# Editing a minibinder against ribonuclease VapC

The target is ribonuclease VapC from Spirochaetales.

Target sequence: MEYLCDTNVVGELMRREPDPRLLQWFRTMDRVFISVITVEETLFGLRRKGLVHKEAWFRRFLLGAAEVVPVDGETAAWAGERRGEHAAAGMTRTQADALIAACAWRRGLVVATRNVRDFEGYGLPVFNPFDQR

Starting binder: NEREEYEELFEELLEKMEVYDELIEEYEAYGEEDFEDPEEYEEHQEEHKELNKIYFKLWLLAQEVAAKLQ

A model of the two together, with the target as the first chain:
């Protein structure tokens, strides 16, 4: 079972004291996947705040613990189609979330997120590493 | 005692992380132009990646030990 972590899960790993439930789940894996969209969002947030030590940590995370999933044409098309279908049905989805979901779809991955509702409706397996149901 | 053992382990992990941090920085000082043979550069990149994997495993272990000291 392999997971694609959304941007908020990656952000929690970078906190001074990450949630122990997340750490317990995370240590059971050799690696996780993240979307190229999460790379952009994370570096934007870290650079905007001048968090140079967290930027260094994140670069090591990318090389040592993660595999980055790109957005190719098929990934982008799927994201646009799903977001369009959701909008037509009255559900507004962010572009970033749709692309992150599409990366998980492209590689057959489970979406790991605290906010399961943000990723419901894409027909993908979704897992909350902060919840022990 | 058990707490003192965890404190010593935590400090040892931090020291090992620092050693790997310095090694990683040494590897990052060299780019493709510093190698005559593309295969040597590829090997350098694989070694760089492996050092980062070790660093991250040490980081995870340090977080687990730190949680026990709470």
């Amino acid at each position: 079972m392999e997971y694609l972590c959304d941007t908020n899960v990656v952000g929690e790993l970078m906190r001074r004291e990450p949630d122990p439930r997340l750490l317990q789940w995370f240590r059971t894996m050799d690696r996780v996947f993240i979307s190229v969209i999460t790379v952009e969002e994370t570096l934007f947030g870290l650079r905007r705040k001048g968090l140079v030590h967290k930027e260094a940590w994140f670069r090591r995370f990318l090389l040592g613990a993660a595999e980055v999933v790109p957005v190719d044409g098929e990934t982008a098309a799927w994201a646009g189609e799903r977001r369009g279908e959701h909008a037509a049905a009255g559900m507004t989805r962010t572009q970033a979330d749709a692309l992150i979901a599409a990366c998980a779809w492209r590689r057959g991955l489970v979406v790991a997120t605290r906010n399961v509702r943000d990723f419901e409706g894409y027909g993908l397996p979704v897992f909350n590493p902060f919840d022990q149901r | 005692n058990e707490r003192e053992e965890y404190e010593e382990l935590f400090e040892e992990l931090l020291e090992k992380m620092e050693v790997y941090d310095e090694l990683i920085e040494e590897y990052e000082a060299y780019g493709e132009e510093d190698f005559e043979d593309p295969e040597e550069y590829e090997e350098h990149q694989e070694e760089h990646k492996e050092l980062n994997k070790i660093y991250f495993k040490l980081w995870l272990l340090a977080q687990e030990v730190a949680a026990k000291l709470q």

Every structure and every effect on binding described here comes from computation, with no experimental measurement behind it.

## 1. What do I24W/F56V do to the starting binder?

The binder's I24, on its first helix, only grazes target R60. Its F56, on the second helix, sits against a hydrophobic patch formed by target F26, W57, F61 and A65.

Result: The design ranks lower, and the starting binder remains the current lead. No reliable placement on the target emerges. Valine may be too small for the patch, or tryptophan too bulky at 24, but their effects can't be separated.

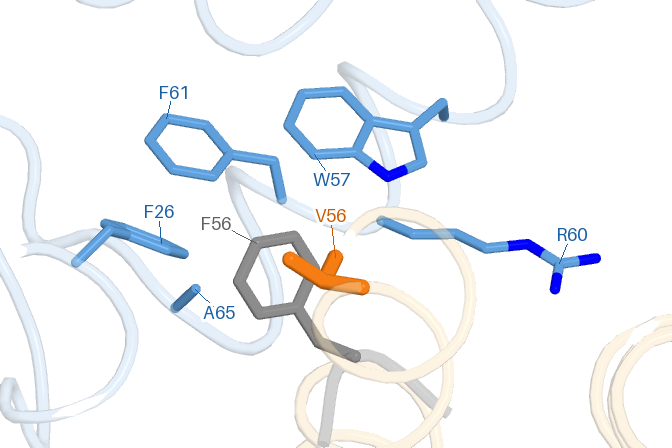
F56V beside target F26, W57, R60, F61 and A65, with the old side chain in gray, the new one in orange and target residues in blue. Here and below, any dashes link polar atoms that lie close in one sampled model; some don't hold up in repeat predictions, and the text doesn't count them.

## 2. How does shifting a charge with Q63E/E64L play out?

Further along the second helix, binder Q63 brushes target P18 and L23, while binder E64 forms a salt bridge with target R27.

Result: The modelled interaction gets much stronger, and this design becomes the current lead. E63 rests on target L23, and L64 covers target L23 and Q24. Binder W59 also gains target L13, and binder L60 reaches target L23. Burying this nonpolar surface plausibly outweighs an exposed salt bridge, though neither edit can be credited alone.

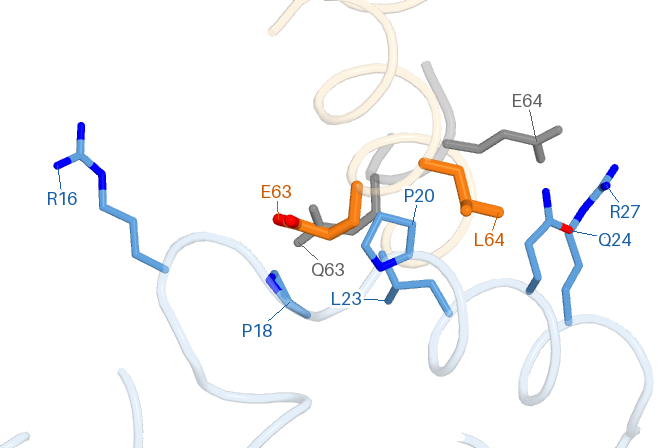
Q63E/E64L with target P18, P20, L23, Q24 and R27.

## 3. What follows from K57I?

Binder K57 makes only glancing contact with target D30. Isoleucine replaces its flexible, charged side chain with a branched hydrocarbon.

Result: The edit is predicted to be very harmful. I57 finds no lasting partner, and binder W59 loses target L23, although binder Y55 gains a hydrogen bond to target R60. The helix may have shifted, but the contacts don't explain so large a drop.

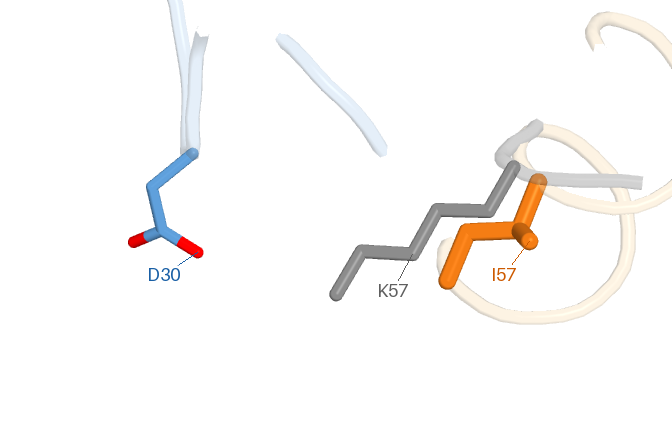
K57I near target D30.

## 4. What does a large ring do in E63W?

In the current lead, binder E63 lies against target L23. Tryptophan removes the charge and adds considerable bulk.

Result: This design ranks lower. W63 keeps target L23 and adds E17 and P18 in a target loop, and binder W59 also reaches P18. Extra contact is no guarantee of a better fit: this partly charged edge may be a poor place to bury a large ring.

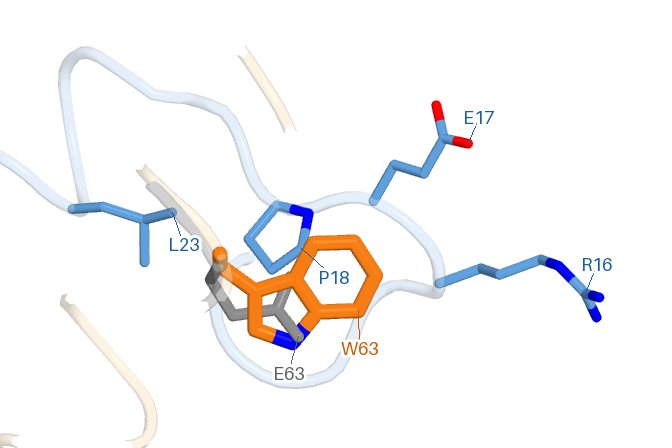
E63W with target R16, E17, P18 and L23.

## 5. How do the polar swaps N52R/K53Q fare?

At the other end of the interface, binder N52 touches target L63, and binder K53 lies over target G64. The edits move a positive charge back by one position.

Result: The design ranks far below the current lead. Its bound arrangement is too uncertain to read contacts from, leaving both the cause and each edit's share unclear.

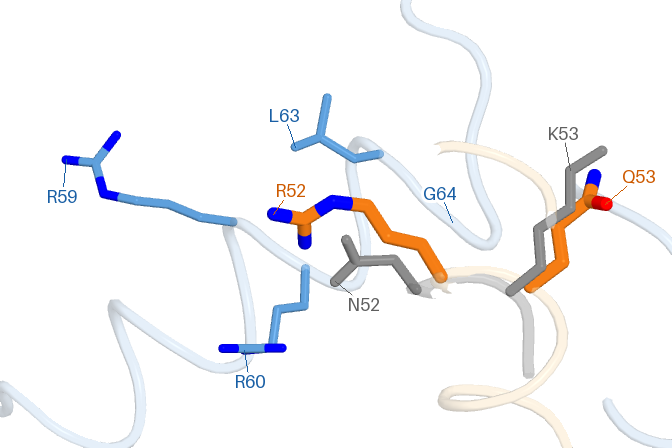
N52R/K53Q with target R59, R60, L63 and G64.

## 6. What comes of rearranging aromatics with I24Y/H48W/F56L?

In the current lead, binder I24 leans on target R60, and binder H48 skims target L63. Binder F56 occupies the patch of target F26, W57, F61 and A65.

Result: The modelled interaction gets weaker. Y24 keeps target R60, and W48 settles on target L63. L56 holds most of the patch but trades target F26 for G64, while binder W59 trades target L13 for F26. Altered central packing may cost more than the edges gain, though any of the edits could be responsible.

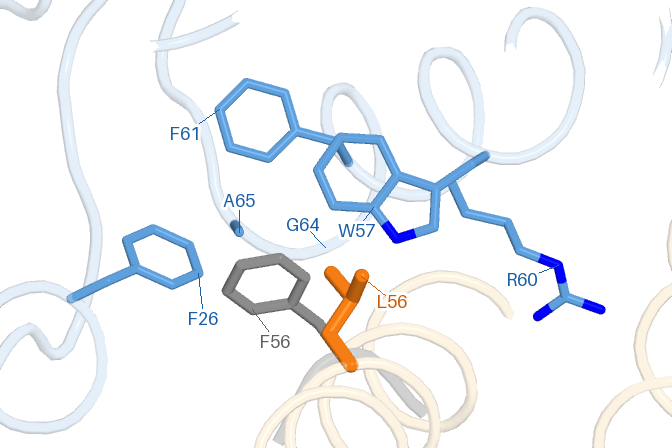
F56L among target F26, W57, F61, G64 and A65.

## 7. Where does K53R/E63Y/Q70D rank?

Binder K53 contacts target G64, and binder E63 contacts target L23. Q70, the binder's last residue, only just reaches target E17.

Result: It ranks far lower. R53 still meets target G64, and Y63 touches target P18 and L23. D70 puts a negative charge close to the similarly charged target E17. Repulsion is a plausible contributor, as is another ring at 63.

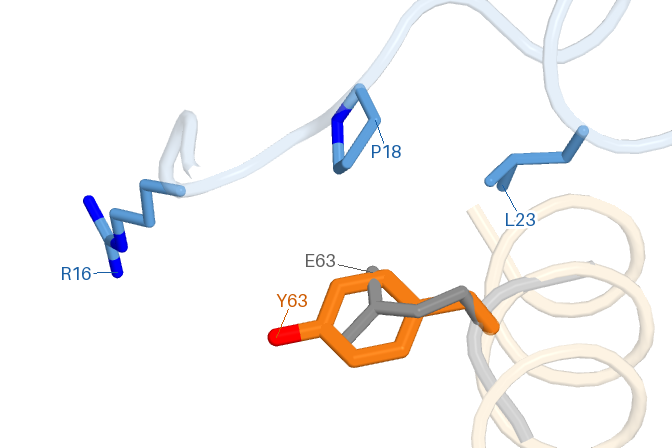
E63Y with target R16, P18 and L23.

## 8. What is the effect of N52Y?

Binder N52 is a compact polar residue resting against target L63. Tyrosine can also hydrogen bond, but takes up much more room.

Result: The modelled interaction gets much weaker. Y52 touches target R60 as well as L63, while binder I24 loses its contact with R60. The ring may crowd that arginine, which would fit the poor showing of the design with another large residue here, R52.

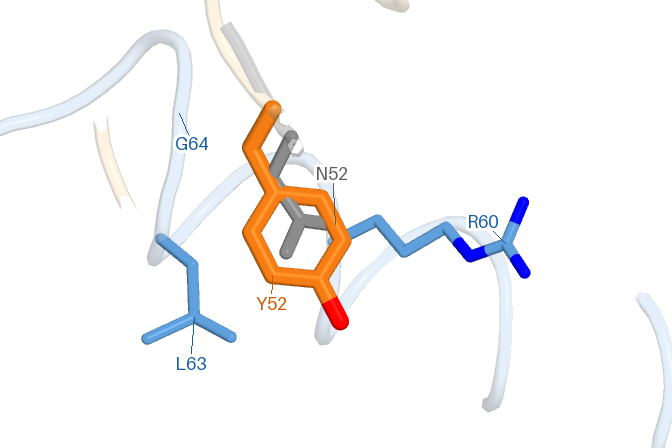
N52Y beside target R60, L63 and G64.

## 9. What difference does a hydroxyl make in F56Y?

Binder F56 nestles among target F26, W57, F61 and A65. Tyrosine keeps the ring and gives it a polar tip.

Result: The edit is predicted to be harmful. Y56 retains target F61 and A65 but loses F26 and W57. Burying a hydroxyl without a partner is costly, so the ring probably shifts to accommodate it.

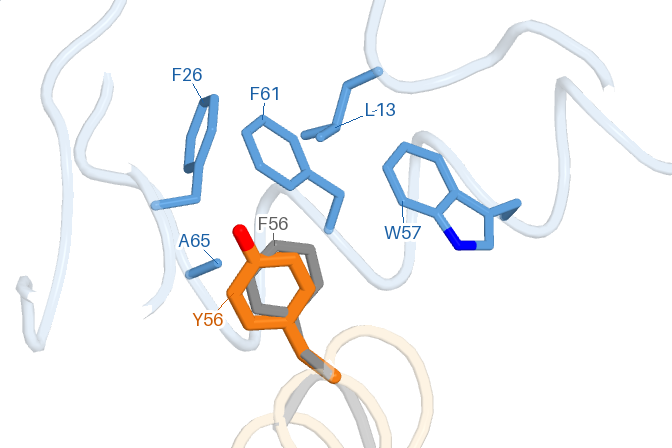
F56Y with target L13, F26, W57, F61 and A65.

## 10. How does the interface respond to E63A?

Binder E63 touches target L23. Alanine trims the side chain to a methyl group and removes its charge.

Result: The edit is predicted to be harmless, ranking about level, and the current lead keeps E63. A63 still reaches target L23, which suggests that modest contact suffices here and that the charge contributes little.

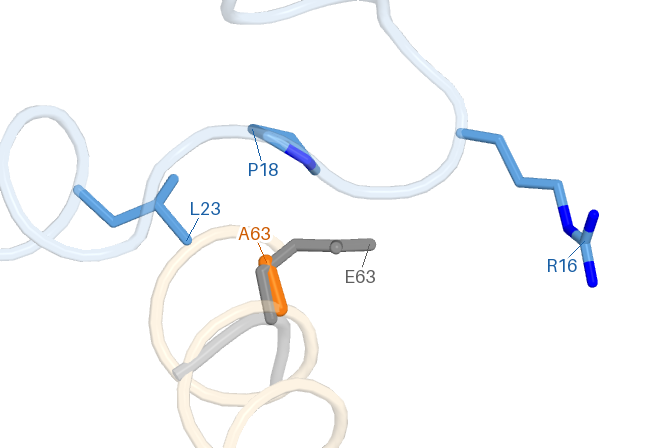
E63A with target R16, P18 and L23.

## 11. What happens with I24L/E63F?

Binder I24, against target R60, changes only its branching. Binder E63, against target L23, becomes a nonpolar aromatic.

Result: The pair ranks lower. L24 keeps target R60, but F63 leaves target L23 for P18. Gains elsewhere, including a salt bridge from binder E28 to target R60, don't compensate. Rings again appear ill suited to position 63, although I24L may contribute.

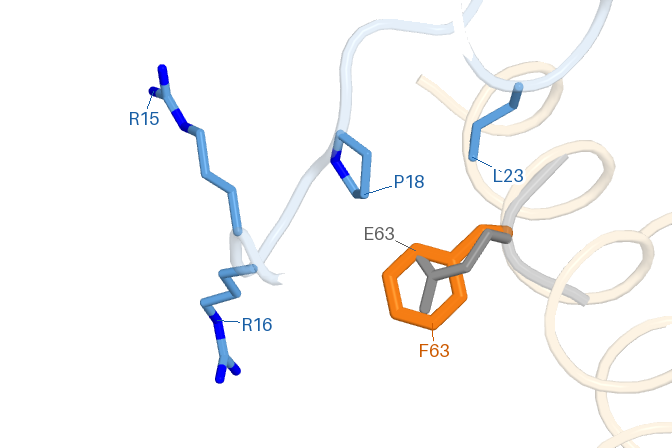
E63F near target R15, R16, P18 and L23.

## 12. How does L60V/L64E compare with the current lead?

Binder L60 sits on target L23 and F26, and binder L64 on target L23 and Q24. The edits shorten the first and return the second to its starting glutamate.

Result: The modelled interaction weakens. V60 keeps its predecessor's partners and adds target R27. E64 restores the salt bridge to R27 and still touches target L23, but loses Q24, while binder F56 loses target F26. This is consistent with leucine suiting position 64 better, though valine's share isn't isolated.

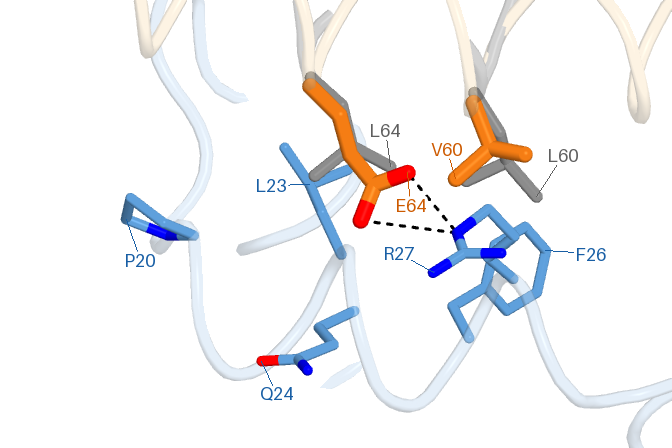
L60V/L64E with target P20, L23, Q24, F26 and R27.

## 13. What if the tryptophan moves, as in W59I/E63W?

Binder W59 spans target L13, L23 and W57. Binder E63, one helical turn along, touches target L23.

Result: The combination is predicted to be very harmful, and it yields no trustworthy model of the complex. E63W alone costs less, so losing the broad ring at 59 probably adds to the damage.

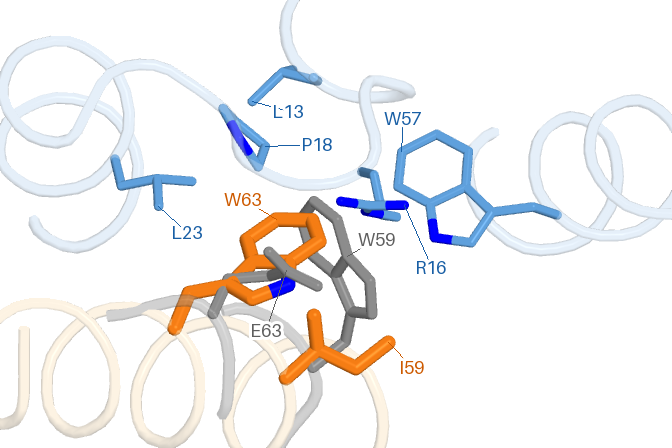
W59I/E63W with target L13, P18, L23 and W57.

## 14. What does A67H change?

Near the end of the second helix, binder A67 scarcely reaches target P20. Histidine extends further and has a flat face.

Result: The edit is predicted to be helpful and joins Q63E/E64L in the current lead. H67 lies against target P20, and binder E28 forms a salt bridge with target R60. Aromatic rings often pair well with proline, so histidine likely fills a gap that alanine leaves open.

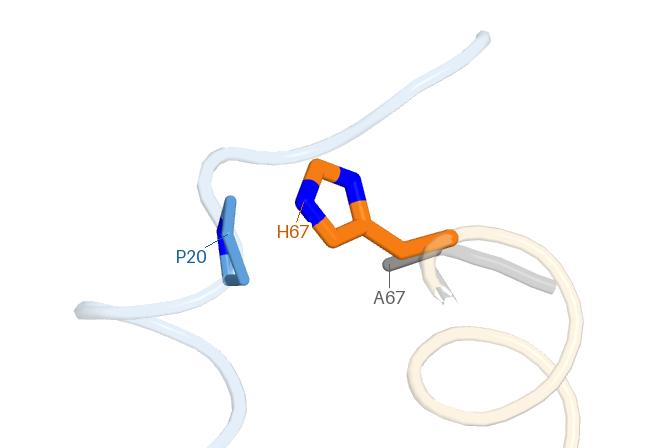
A67H next to target P20.

## 15. How do E5R/F56I/L61E act together?

Binder E5, on the first helix, has no consistent target contact. Binder F56 now touches target L13 along with F26, W57, F61 and A65, while binder L61 grazes target R27.

Result: The design ranks higher, and all three edits pass into the current lead. R5 stays out of contact, I56 fits against target F26, W57, R60 and F61, and E61 forms a salt bridge with target R27. Binder W59 also gains target F26.

The binder now pairs a charge with target R27 while keeping its own L64, which may explain the gain, although no edit is isolated. Position 56 evidently need not be aromatic.

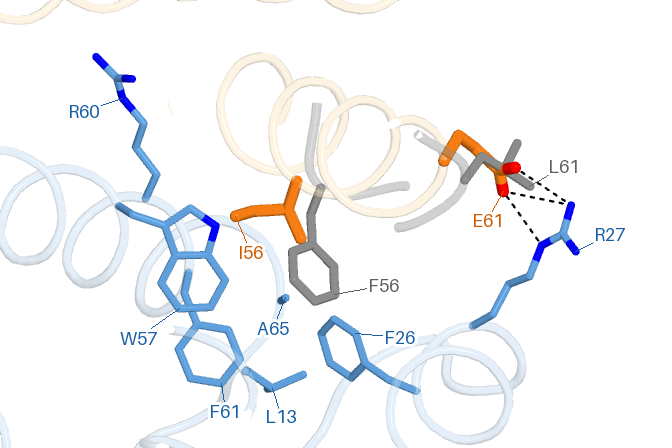
F56I/L61E with target F26, R27, W57, R60 and F61.

## 16. What do smaller side chains do in W59Y/L60V?

Binder W59 now covers target L13, L23, F26 and W57. Its neighbor L60 meets target L23, F26 and R27.

Result: The modelled interaction is essentially unchanged, and the edits aren't carried forward. Y59 keeps target W57 and hydrogen bonds to the backbone of target L13, perhaps offsetting its reduced packing. V60 reaches the same residues as leucine.

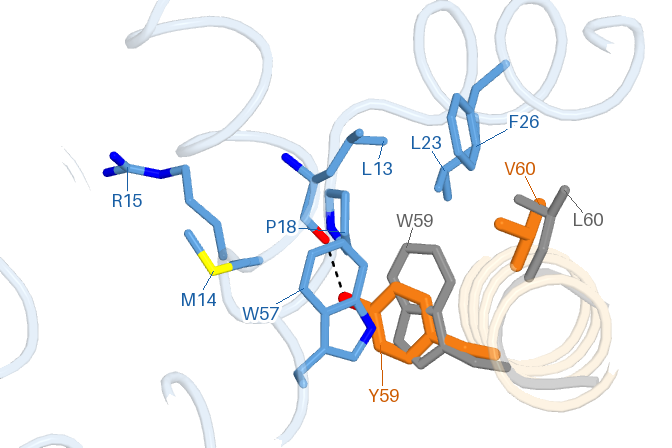
W59Y/L60V with target L13, L23, F26 and W57.

## 17. What is the outcome of Y55L/I56R?

Binder Y55 lies along target R60, and binder I56 contacts target F26, W57, R60 and F61. The edits remove a ring and introduce a positive charge.

Result: This design ranks far lower, with no dependable binding geometry. Arginine would bring a charge into a hydrophobic patch beside the positive target R60. That is a likely problem, though losing the tyrosine may matter too.

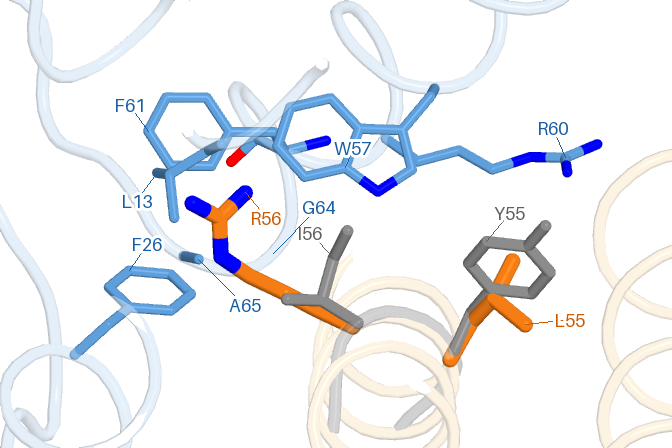
Y55L/I56R laid onto the earlier design's pose, with target F26, W57, R60 and F61.

## The best design and what VapC wants

The best design is number 15, which ranks far higher than the start and has a confidently predicted interface. It carries E5R/F56I/L61E/Q63E/E64L/A67H.

Final binder: NERERYEELFEELLEKMEVYDELIEEYEAYGEEDFEDPEEYEEHQEEHKELNKIYIKLWLEAELVAHKLQ

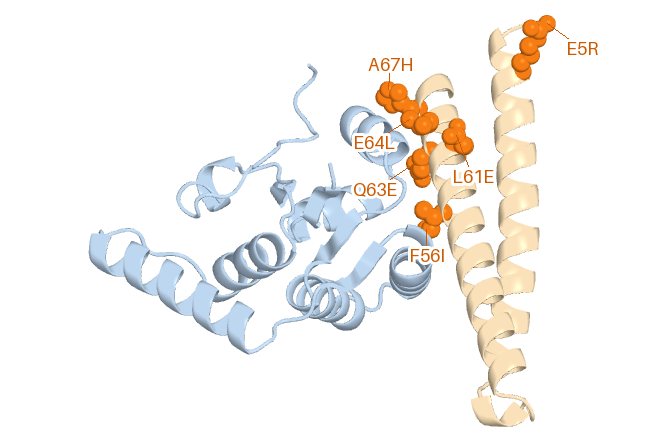
The whole final complex, with the target in pale blue, the binder in pale orange and side chains that differ from the start as orange spheres.

The predictions favor a hydrophobic stripe along the binder's second helix, at positions 56, 59, 60 and 64. Isoleucine or phenylalanine at 56 suits the patch of target F26, W57 and F61. Position 59 appears to need an aromatic against target W57: tryptophan, or tyrosine when tried alongside V60. Aliphatic residues at 60 and 64 cover the surface around target L23.

Around that stripe, the favored design matches the target's arginines with acids, pairing binder D21 with target R60 and binder E61 with target R27. Binder I24, the compact N52 and Y55 also lie against R60. At the far end, binder H67 rests on target P20, and the neutral binder Q70 hydrogen bonds to target E17.

The predictions disfavor large rings at binder position 63, where alanine is enough, as well as bulk at 52 and polar groups at 56. A negative charge near target E17 is also suspect, though it appears only alongside other edits. Finally, they strongly favor lysine over isoleucine at binder position 57, a reminder that a residue with little target contact isn't necessarily free to change.